The surface covered here lies on a bacterial methylated-DNA--protein-cysteine methyltransferase, a DNA repair enzyme. It spans two helices and nearby loops, with aromatic and aliphatic side chains bordered by polar ones. The binder is a nanobody, numbered sequentially along its chain.

Target sequence: MGIAEDDGQIAHVFFEKDSPSVGDEDGEAPVLQEAFQQLNAYFQGRLKTFSLPLCLKGTVFQHKVWQATLQCPYGRTTTYKDLAVYINNPKASRAVGLALNKNPLPIFIPCHRVLGRYGDLTGYRGGLALKETLLQWERGKYS

Starting nanobody: DVQLVESGGGLVQPGGSLRLSCAASESTISLYAIAWYRQGPGEQRELVAVILPFDFKHYADSVKGRFTISRDNAKNMVYLLMSNLRPEDTAVYYCNRFNRGPWGQGTQVTVSS

Computed backbone of the complex, before any changes:
């Protein structure tokens, strides 16, 4: 898993199958250090809401979908249909799914929390095994 | 469905070390959360450690600093290295997907002076 920044903001998350391009090794940006610290806290169960500057480049519709997805709390889920309703475009469930497939910042923008009508996982940029794992971790008991 | 089989338990003196192994039936364990649990005599089963995707790790407070969870993706193995063992670590240890049943047979760890 890799993370790229742009001008002090988190710009892209890479999973292993995305193969990172040759990167700059001259230094490590402070925002990247903070992002990995928050990811560690998230996987420790200590952090449930990320507080990071995000660089979101996309269409107006994609922005609406990604911003609405950010509102889905840790340990909770929503549906493609409910997101479509939330952004005042109730017939756009398929387009919502396409926008989530283009999410540049998975985990930080929690598209893993968005399910089909019957709880089906449907798709995820990191693969369905990772989507299921993130959901199970967020539902889990720490005692 | 991934099958997980525990091994490596035994008798050890207090202060000793032991490494438990968890063998997986499938090669995709790197994307799962794999957990070690334990159940002592007359006790409830409790979470000990979890290894998450991208090698993030979580430990119960009772074992922090003494136990280390790790994964070998090439061998489809998860390990629990237990150091500075105490009599209260005596339990049957289970390996499973985090927050999933059913449970395997487990592997007995006995720490006795």
């Amino acid at each position: 898993m890799g993370i790229a920044e742009d001008d002090g903001q988190i710009a892209h998350v890479f999973f292993e199958k995305d193969s990172p391009s040759v990167g700059d090794e001259d230094g490590e940006a402070p925002v990247l250090q903070e992002a990995f610290q928050q990811l560690n806290a998230y996987f420790q169960g200590r952090l449930k809401t990320f507080s990071l500057p995000l660089c979101l480049k996309g269409t107006v519709f994609q922005h609406k979908v990604w911003q609405a997805t950010l509102q889905c709390p840790y340990g909770r889920t929503t549906t493609y249909k409910d997101l479509a309703v939330y952004i005042n475009n109730p017939k756009a469930s398929r387009a919502v799914g396409l926008a989530l497939n283009k999410n540049p910042l998975p985990i930080f923008i929690p598209c893993h929390r968005v399910l089909g009508r019957y709880g089906d996982l449907t798709g995820y940029r990191g693969g369905l095994a990772l989507k299921e794992t993130l959901l199970q971790w967020e539902r889990g008991k720490y005692s | 469905d991934v099958q997980l089989v525990e091994s490596g338990g035994g008798l050890v003196q207090p202060g000793g070390s032991l490494r438990l192994s968890c063998a997986a039936s499938e090669s995709t364990i790197s994307l799962y959360a794999i957990a070690w649990y334990r159940q002592g005599p007359g006790e409830q089963r409790e979470l000990v450690a979890v290894i998450l995707p991208f090698d993030f790790k979580h430990y119960a407070d009772s074992v922090k600093g003494r136990f280390t969870i790790s994964r070998d993706n090439a061998k489809n193995m998860v390990y629990l290295l237990m150091s500075n063992l105490r009599p209260e670590d005596t339990a049957v240890y289970y390996c499973n997907r985090f927050n999933r049943g059913p449970w395997g047979q487990g592997t007995q760890v006995t720490v006795s002076s």

All structures and outcomes here are computed predictions, and none is an experimental finding. Each step alters the incumbent, the best design so far, and is compared with it. Substituted residues always belong to the binder, and the residues they touch belong to the target.

What does Tyr32→Gln/Leu52→Phe/Phe54→Trp do to the starting design?

Tyr32 in CDR1 rests on Ala129. In CDR2, Leu52 meets Phe43 and Trp137, while Phe54 meets Met1, Phe15 and Leu130. The modelled interaction gets stronger, and this variant becomes the incumbent. Phe52 adds Thr133, Trp54 keeps the same partners, and Gln32 has no lasting contact. The binder's Leu31 lets go of Ala129 and Thr133, and its Pro53 leaves Leu130. Larger rings may fill the hydrophobic surface better, though this step cannot apportion credit.

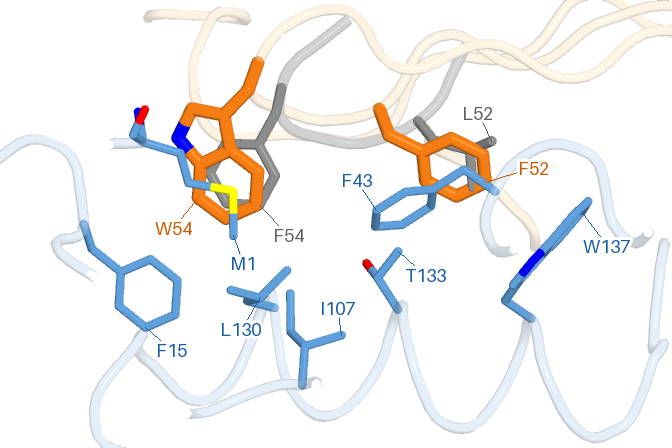
Phe54→Trp and Leu52→Phe, with old side chains gray, new ones orange and target residues, including Phe15, Phe43, Leu130 and Trp137, blue. These views use one predicted model apiece and draw its polar contacts as dashes; the description keeps to bonds found in a majority of the models.

How does Phe56→Thr fare?

Phe56 in CDR2 lies against Met1, Leu39, Asn40 and Phe43. Computed binding goes down sharply, and no reliable complex emerges. Threonine is small and partly polar, so it probably cannot cover this largely nonpolar patch.

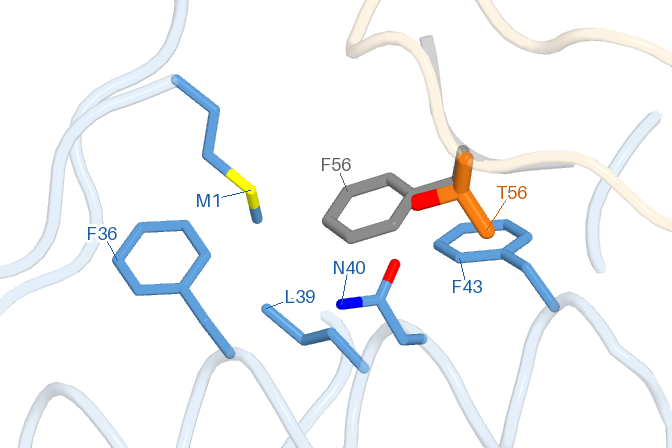
Phe56→Thr, overlaid on the incumbent's pose near target Leu39, Asn40 and Phe43.

What comes of Trp54→Leu/Phe56→Tyr/His58→Leu?

Trp54 and Phe56 cover neighboring patches that share Met1. His58, also in CDR2, hydrogen-bonds to the Gln44 backbone and leans on Gln44 and Trp137. The result is a large predicted loss, with the binder's position left uncertain. Leucine cannot make that hydrogen bond and offers less surface than tryptophan, while tyrosine adds a hydroxyl to accommodate. Any of these could contribute.

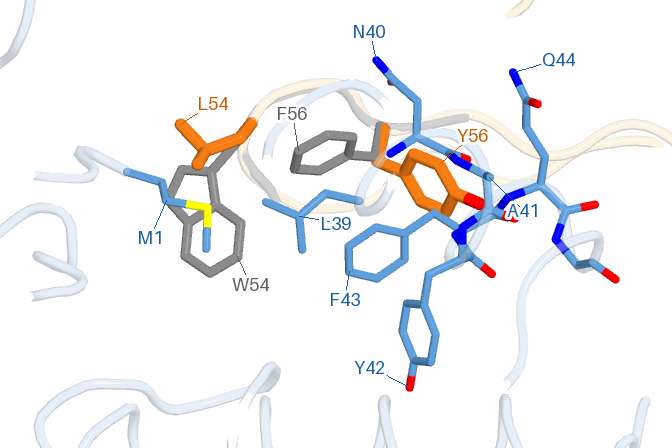
Phe56→Tyr and Trp54→Leu, overlaid on the incumbent's pose near target Met1, Leu39 and Phe43.

What happens with Leu31→His/Phe52→Trp/Phe98→Tyr?

Leu31 in CDR1 has no regular partner, Phe52 touches Phe43, Thr133 and Trp137, and Phe98 in CDR3 touches Gln136, Trp137 and Tyr142. Predicted binding is greatly reduced, and no trustworthy arrangement is found. Enlarging both rings around Trp137 may crowd the interface, but their separate effects are unknown.

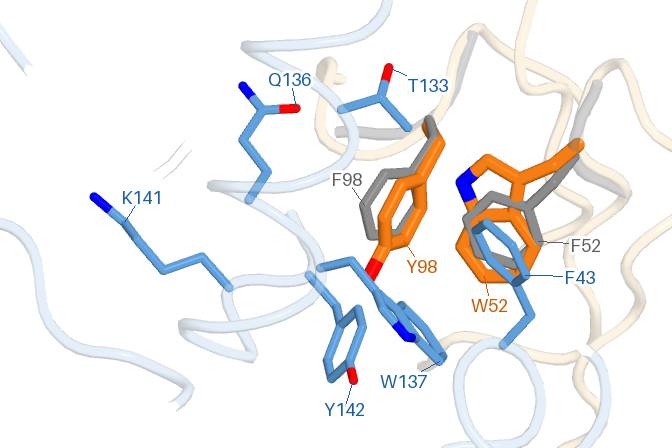
Phe98→Tyr and Phe52→Trp, overlaid on the incumbent's pose near target Phe43, Gln136 and Trp137.

What is the effect of Phe52→Ile on its own?

Phe52 bridges the two helices, from Phe43 to Thr133 and Trp137. The substitution is expected to hurt badly, and the binder has no dependable placement. Hydrophobicity alone seems insufficient. Leucine held a pose here in the starting design, so isoleucine's branching close to the backbone may be the poor fit.

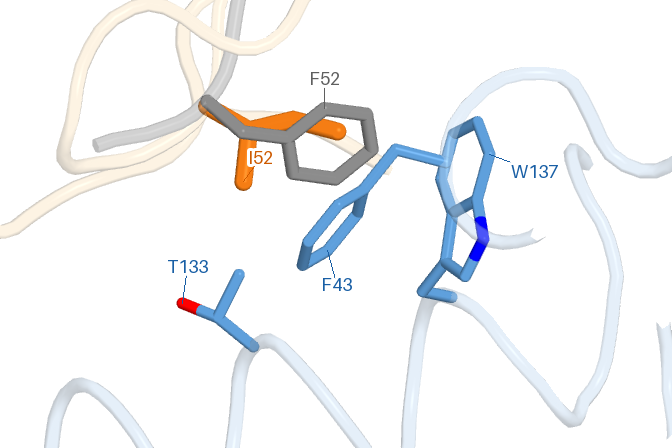
Phe52→Ile beside target Phe43, Thr133 and Trp137.

Where does Trp54→Phe lead?

Trp54 spreads across Met1, Phe15 and Leu130. The modelled interaction gets weaker. Phe54 keeps Met1 and Phe15 but misses Leu130, suggesting that the broader indole spans this patch better. Phenylalanine did reach Leu130 in the starting design, so its reach appears to depend on its surroundings.

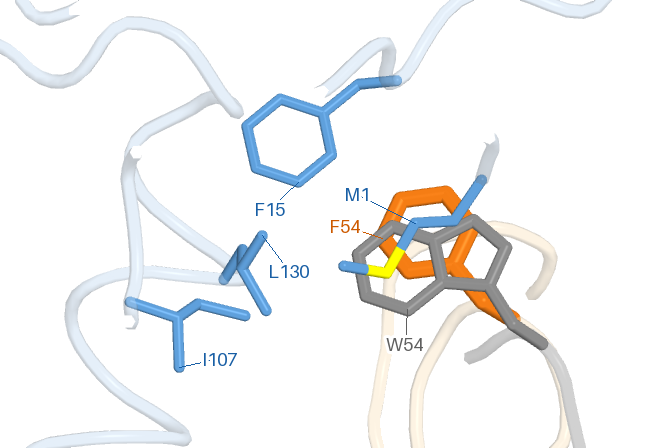
Trp54→Phe among target Met1, Phe15, Ile107 and Leu130.

And Phe52→Ser?

The ring of Phe52 sits against Phe43, Thr133 and Trp137. Computed binding falls steeply, with no credible pose. A short polar side chain would likely leave a gap beside the target's aromatic rings.

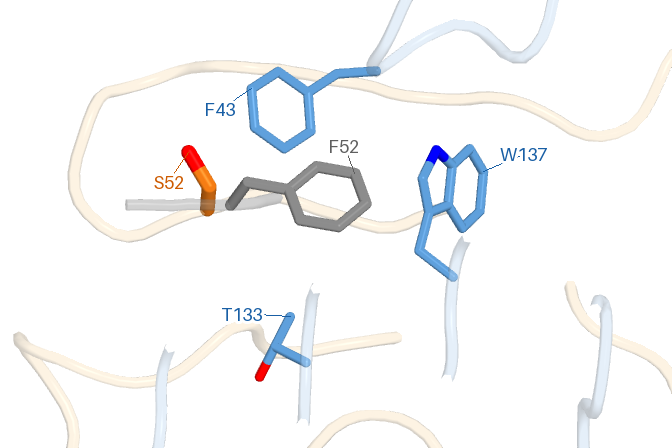
Phe52→Ser, overlaid on the incumbent's pose near target Phe43, Thr133 and Trp137.

How does the design respond to Leu31→Lys/Phe52→Tyr/Phe98→Ser?

Leu31 makes no consistent contact, while Phe52 and Phe98 both touch Trp137. A large predicted loss follows, and the complex is too uncertain to read. Serine removes one ring from Trp137 and tyrosine puts a hydroxyl on the other. Either could be costly, and the lysine cannot be cleared.

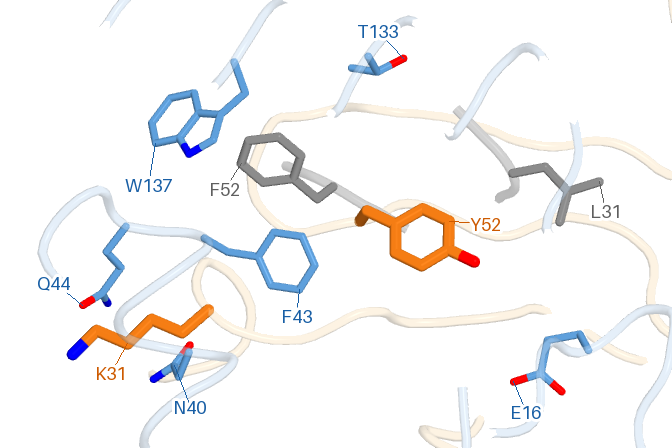
Phe52→Tyr and Leu31→Lys, with target residues including Glu16, Phe43 and Trp137.

What does Ala33→Arg/Phe52→Trp/Phe98→Leu bring?

Ala33 in CDR1 grazes Thr133, which Phe52 also touches, and Phe98 lies along Gln136, Trp137 and Tyr142. The combination is expected to hurt severely, and it yields no settled pose. Arginine and tryptophan may be too bulky so near the helix, while leucine gives up an aromatic face.

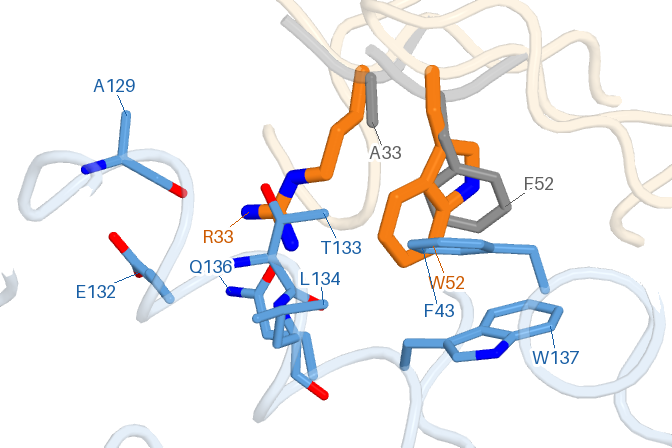
Phe52→Trp and Ala33→Arg, overlaid on the incumbent's pose near target Glu132, Thr133 and Trp137.

What follows from Phe52→Arg/Phe56→Gly/Lys57→Leu?

Phe52 and Phe56 share Phe43, while Lys57 in CDR2 only brushes Phe43 and Gln44. The modelled interaction gets far weaker, leaving the binder's placement unresolved. Trading the rings for a charge and a bare backbone probably strips away much of the hydrophobic contact.

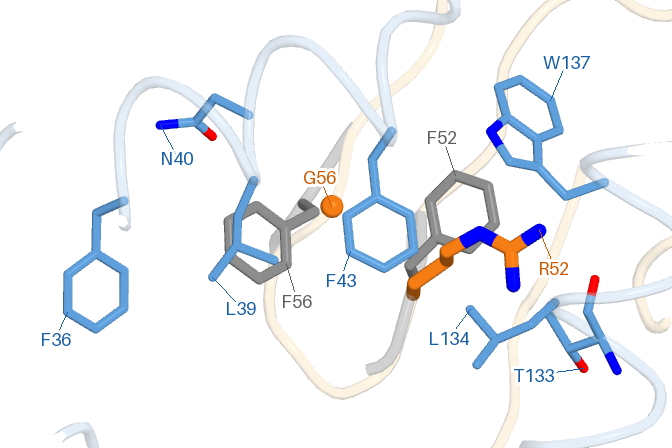
Phe52→Arg and Phe56→Gly, overlaid on the incumbent's pose near target Leu39, Phe43 and Trp137.

What about Asn99→Ala?

Asn99 in CDR3 rests against Gln136. Predicted binding is improved, and the substitution is carried forward. Ala99 keeps that contact, while the binder's framework Tyr37 now touches Tyr142 and hydrogen-bonds to its backbone. The amide appears dispensable, and a smaller side chain may let the target's tail settle closer.

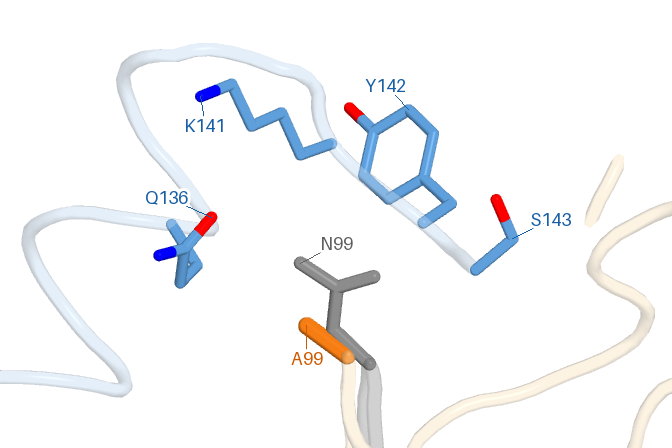
Asn99→Ala near target Gln136, Lys141, Tyr142 and Ser143.

How does Phe52→Leu/Ala99→Gly/Arg100→Tyr compare?

Phe52 touches Phe43, Thr133 and Trp137, Ala99 touches Gln136, and Arg100 in CDR3 forms a salt bridge with Glu132. Computed binding goes down. Leu52 loses Thr133, Gly99 only skims Gln136, and Tyr100 hydrogen-bonds to Glu132 and lies against Gln136.

Elsewhere, the binder's Leu31, Val50 and Pro53 pick up Thr133, Trp137 and Leu130 respectively, while its Tyr37 leaves Tyr142. These additions seemingly fail to offset the smaller side chains and the missing charge pair.

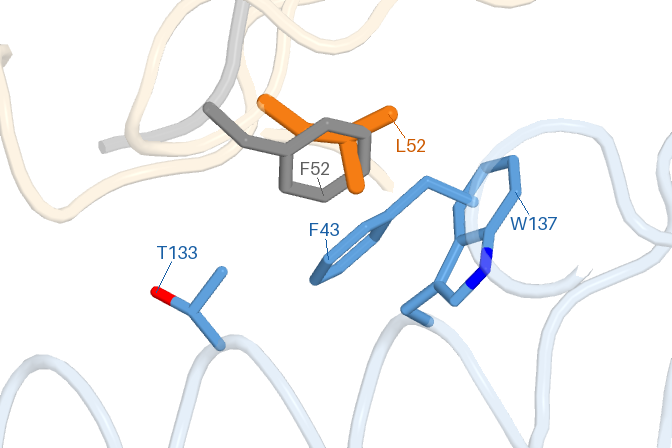
Phe52→Leu beside target Phe43, Thr133 and Trp137.

What does Trp54→Phe do with Ala99 in place?

Trp54 still contacts Met1, Phe15 and Leu130. Predicted binding is reduced. Phe54 again falls short of Leu130, consistent with a patch that suits the larger ring.

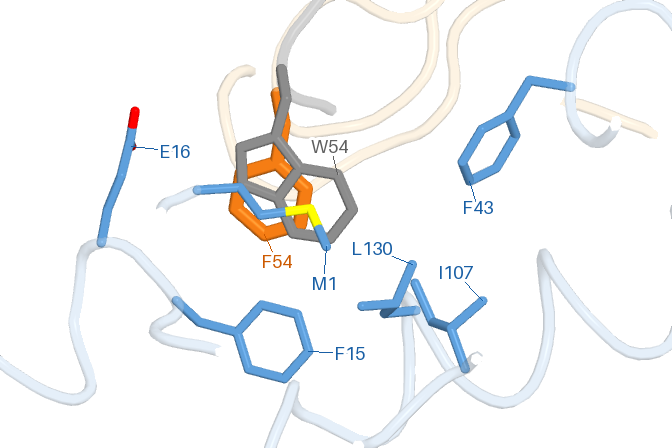
Trp54→Phe with target residues including Met1, Phe15 and Leu130.

What difference does Gln32→Leu make?

Gln32 in CDR1 has no persistent partner on the target. The substitution gives a predicted gain and joins the incumbent. Leu32 lightly touches Ala129, and the binder's Tyr37 loses its hold on Tyr142. A nonpolar side chain may suit the neighboring alanine, but the contacts do not really explain the gain.

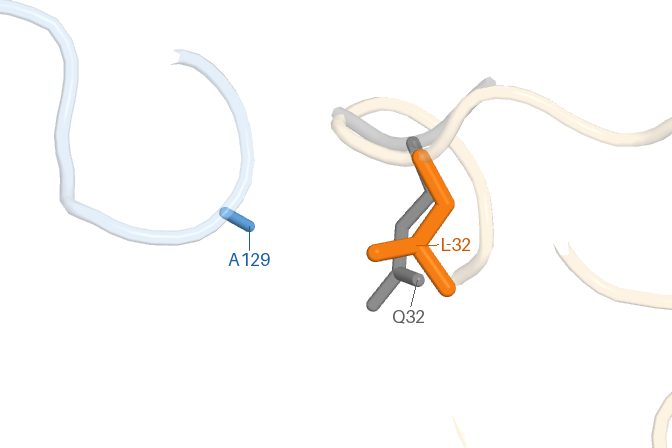
Gln32→Leu near target Ala129.

How does Ala33→Leu/Phe56→Gln/His58→Val turn out?

Ala33 now sits against Thr133, Phe56 covers the patch around Leu39 and Phe43, and His58 bonds to the Gln44 backbone. Computed binding drops a long way, and no convincing complex forms. Crowding at 33, polarity at 56 and the missing hydrogen bond at 58 are all plausible causes.

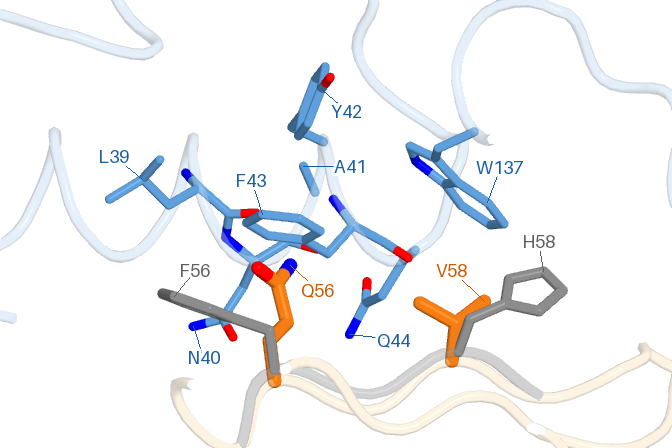
Phe56→Gln and His58→Val, overlaid on the incumbent's pose near target Phe43, Gln44 and Trp137.

What results from Phe52→Met/His58→Trp/Arg100→Thr?

Phe52 reaches Thr133 as well as Phe43 and Trp137, His58 bonds to the Gln44 backbone, and Arg100 pairs with Glu132. The modelled interaction gets much weaker. Met52 loses Thr133, Trp58 touches Gln44 and Trp137 without the hydrogen bond, and Thr100 finds no stable partner. The binder's Trp54 gains Ile107, while its Phe56 loses Met1. Giving up both polar links may explain much of the decline, though neither is tested alone.

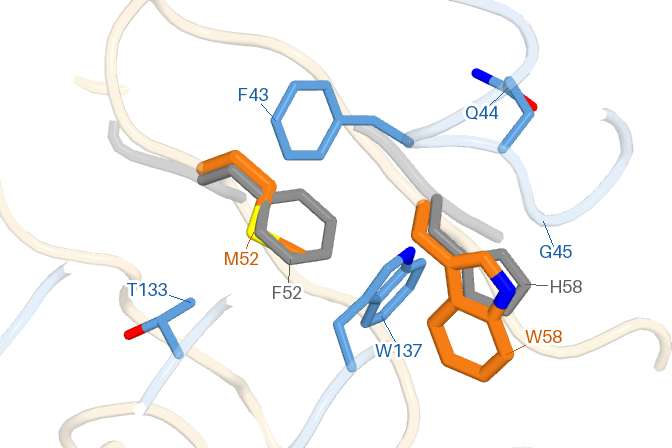
His58→Trp and Phe52→Met near target Phe43, Gln44, Thr133 and Trp137.

How does Trp54→Phe behave alongside Leu32?

Trp54 has the same partners, Met1, Phe15 and Leu130. This substitution is expected to hurt. Phe54 keeps Met1 and Phe15 but not Leu130, so the likely advantage of the indole's reach holds in each background tested.

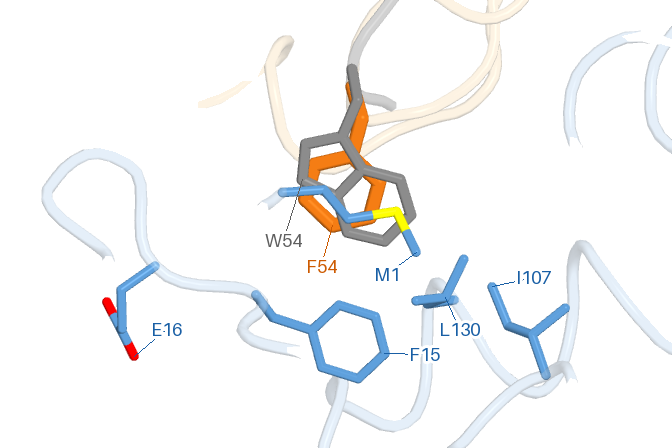
Trp54→Phe among target Met1, Phe15, Glu16, Ile107 and Leu130.

What does Lys57→Leu do by itself?

Lys57 makes only glancing contact with Phe43 and Gln44. Predicted binding is essentially unchanged, and the incumbent stays. Leu57 is just as peripheral, which suggests that the charge here matters little and that the earlier predicted loss with Phe52→Arg/Phe56→Gly/Lys57→Leu came mainly from replacing the rings.

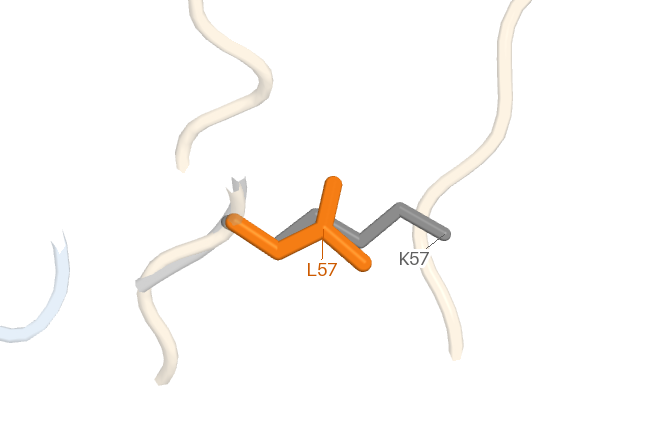
Lys57→Leu, with no target residue close enough to be drawn.

The best design overall carries Tyr32→Leu/Leu52→Phe/Phe54→Trp/Asn99→Ala. Its predicted binding is far stronger than that of the start, and its interface is modelled with confidence.

Final nanobody: DVQLVESGGGLVQPGGSLRLSCAASESTISLLAIAWYRQGPGEQRELVAVIFPWDFKHYADSVKGRFTISRDNAKNMVYLLMSNLRPEDTAVYYCNRFARGPWGQGTQVTVSS

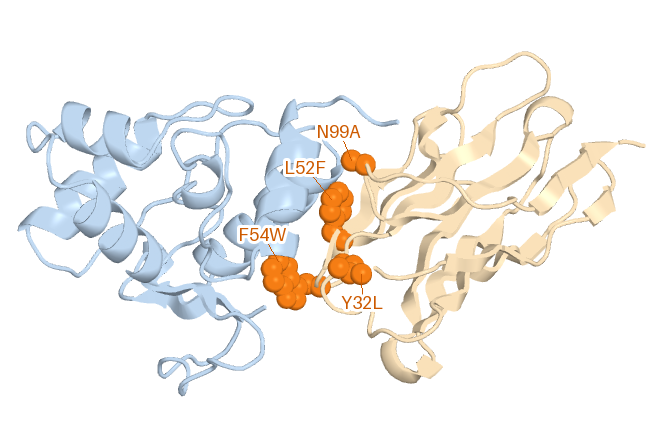
The whole final complex, with the target pale blue, the binder pale orange and side chains that differ from the start as orange spheres.

For this target, the predictions favor an aromatic CDR2: Phe52 between the target's Phe43, Thr133 and Trp137, Trp54 across Met1, Phe15 and Leu130, and Phe56 over Leu39, Asn40 and Phe43. Single substitutions support each of these. They also favor alanine over asparagine at binder position 99 and leucine over glutamine at 32, while 57 accepts lysine or leucine.

The evidence is less direct for keeping Ala33 small against Thr133, Phe98 on Trp137, His58 bonded to the Gln44 backbone and Arg100 paired with Glu132, since these change only in combination. The predictions argue against isoleucine or serine at 52, a smaller ring at 54, a small polar residue at 56, and giving up the hydrogen bond and salt bridge together.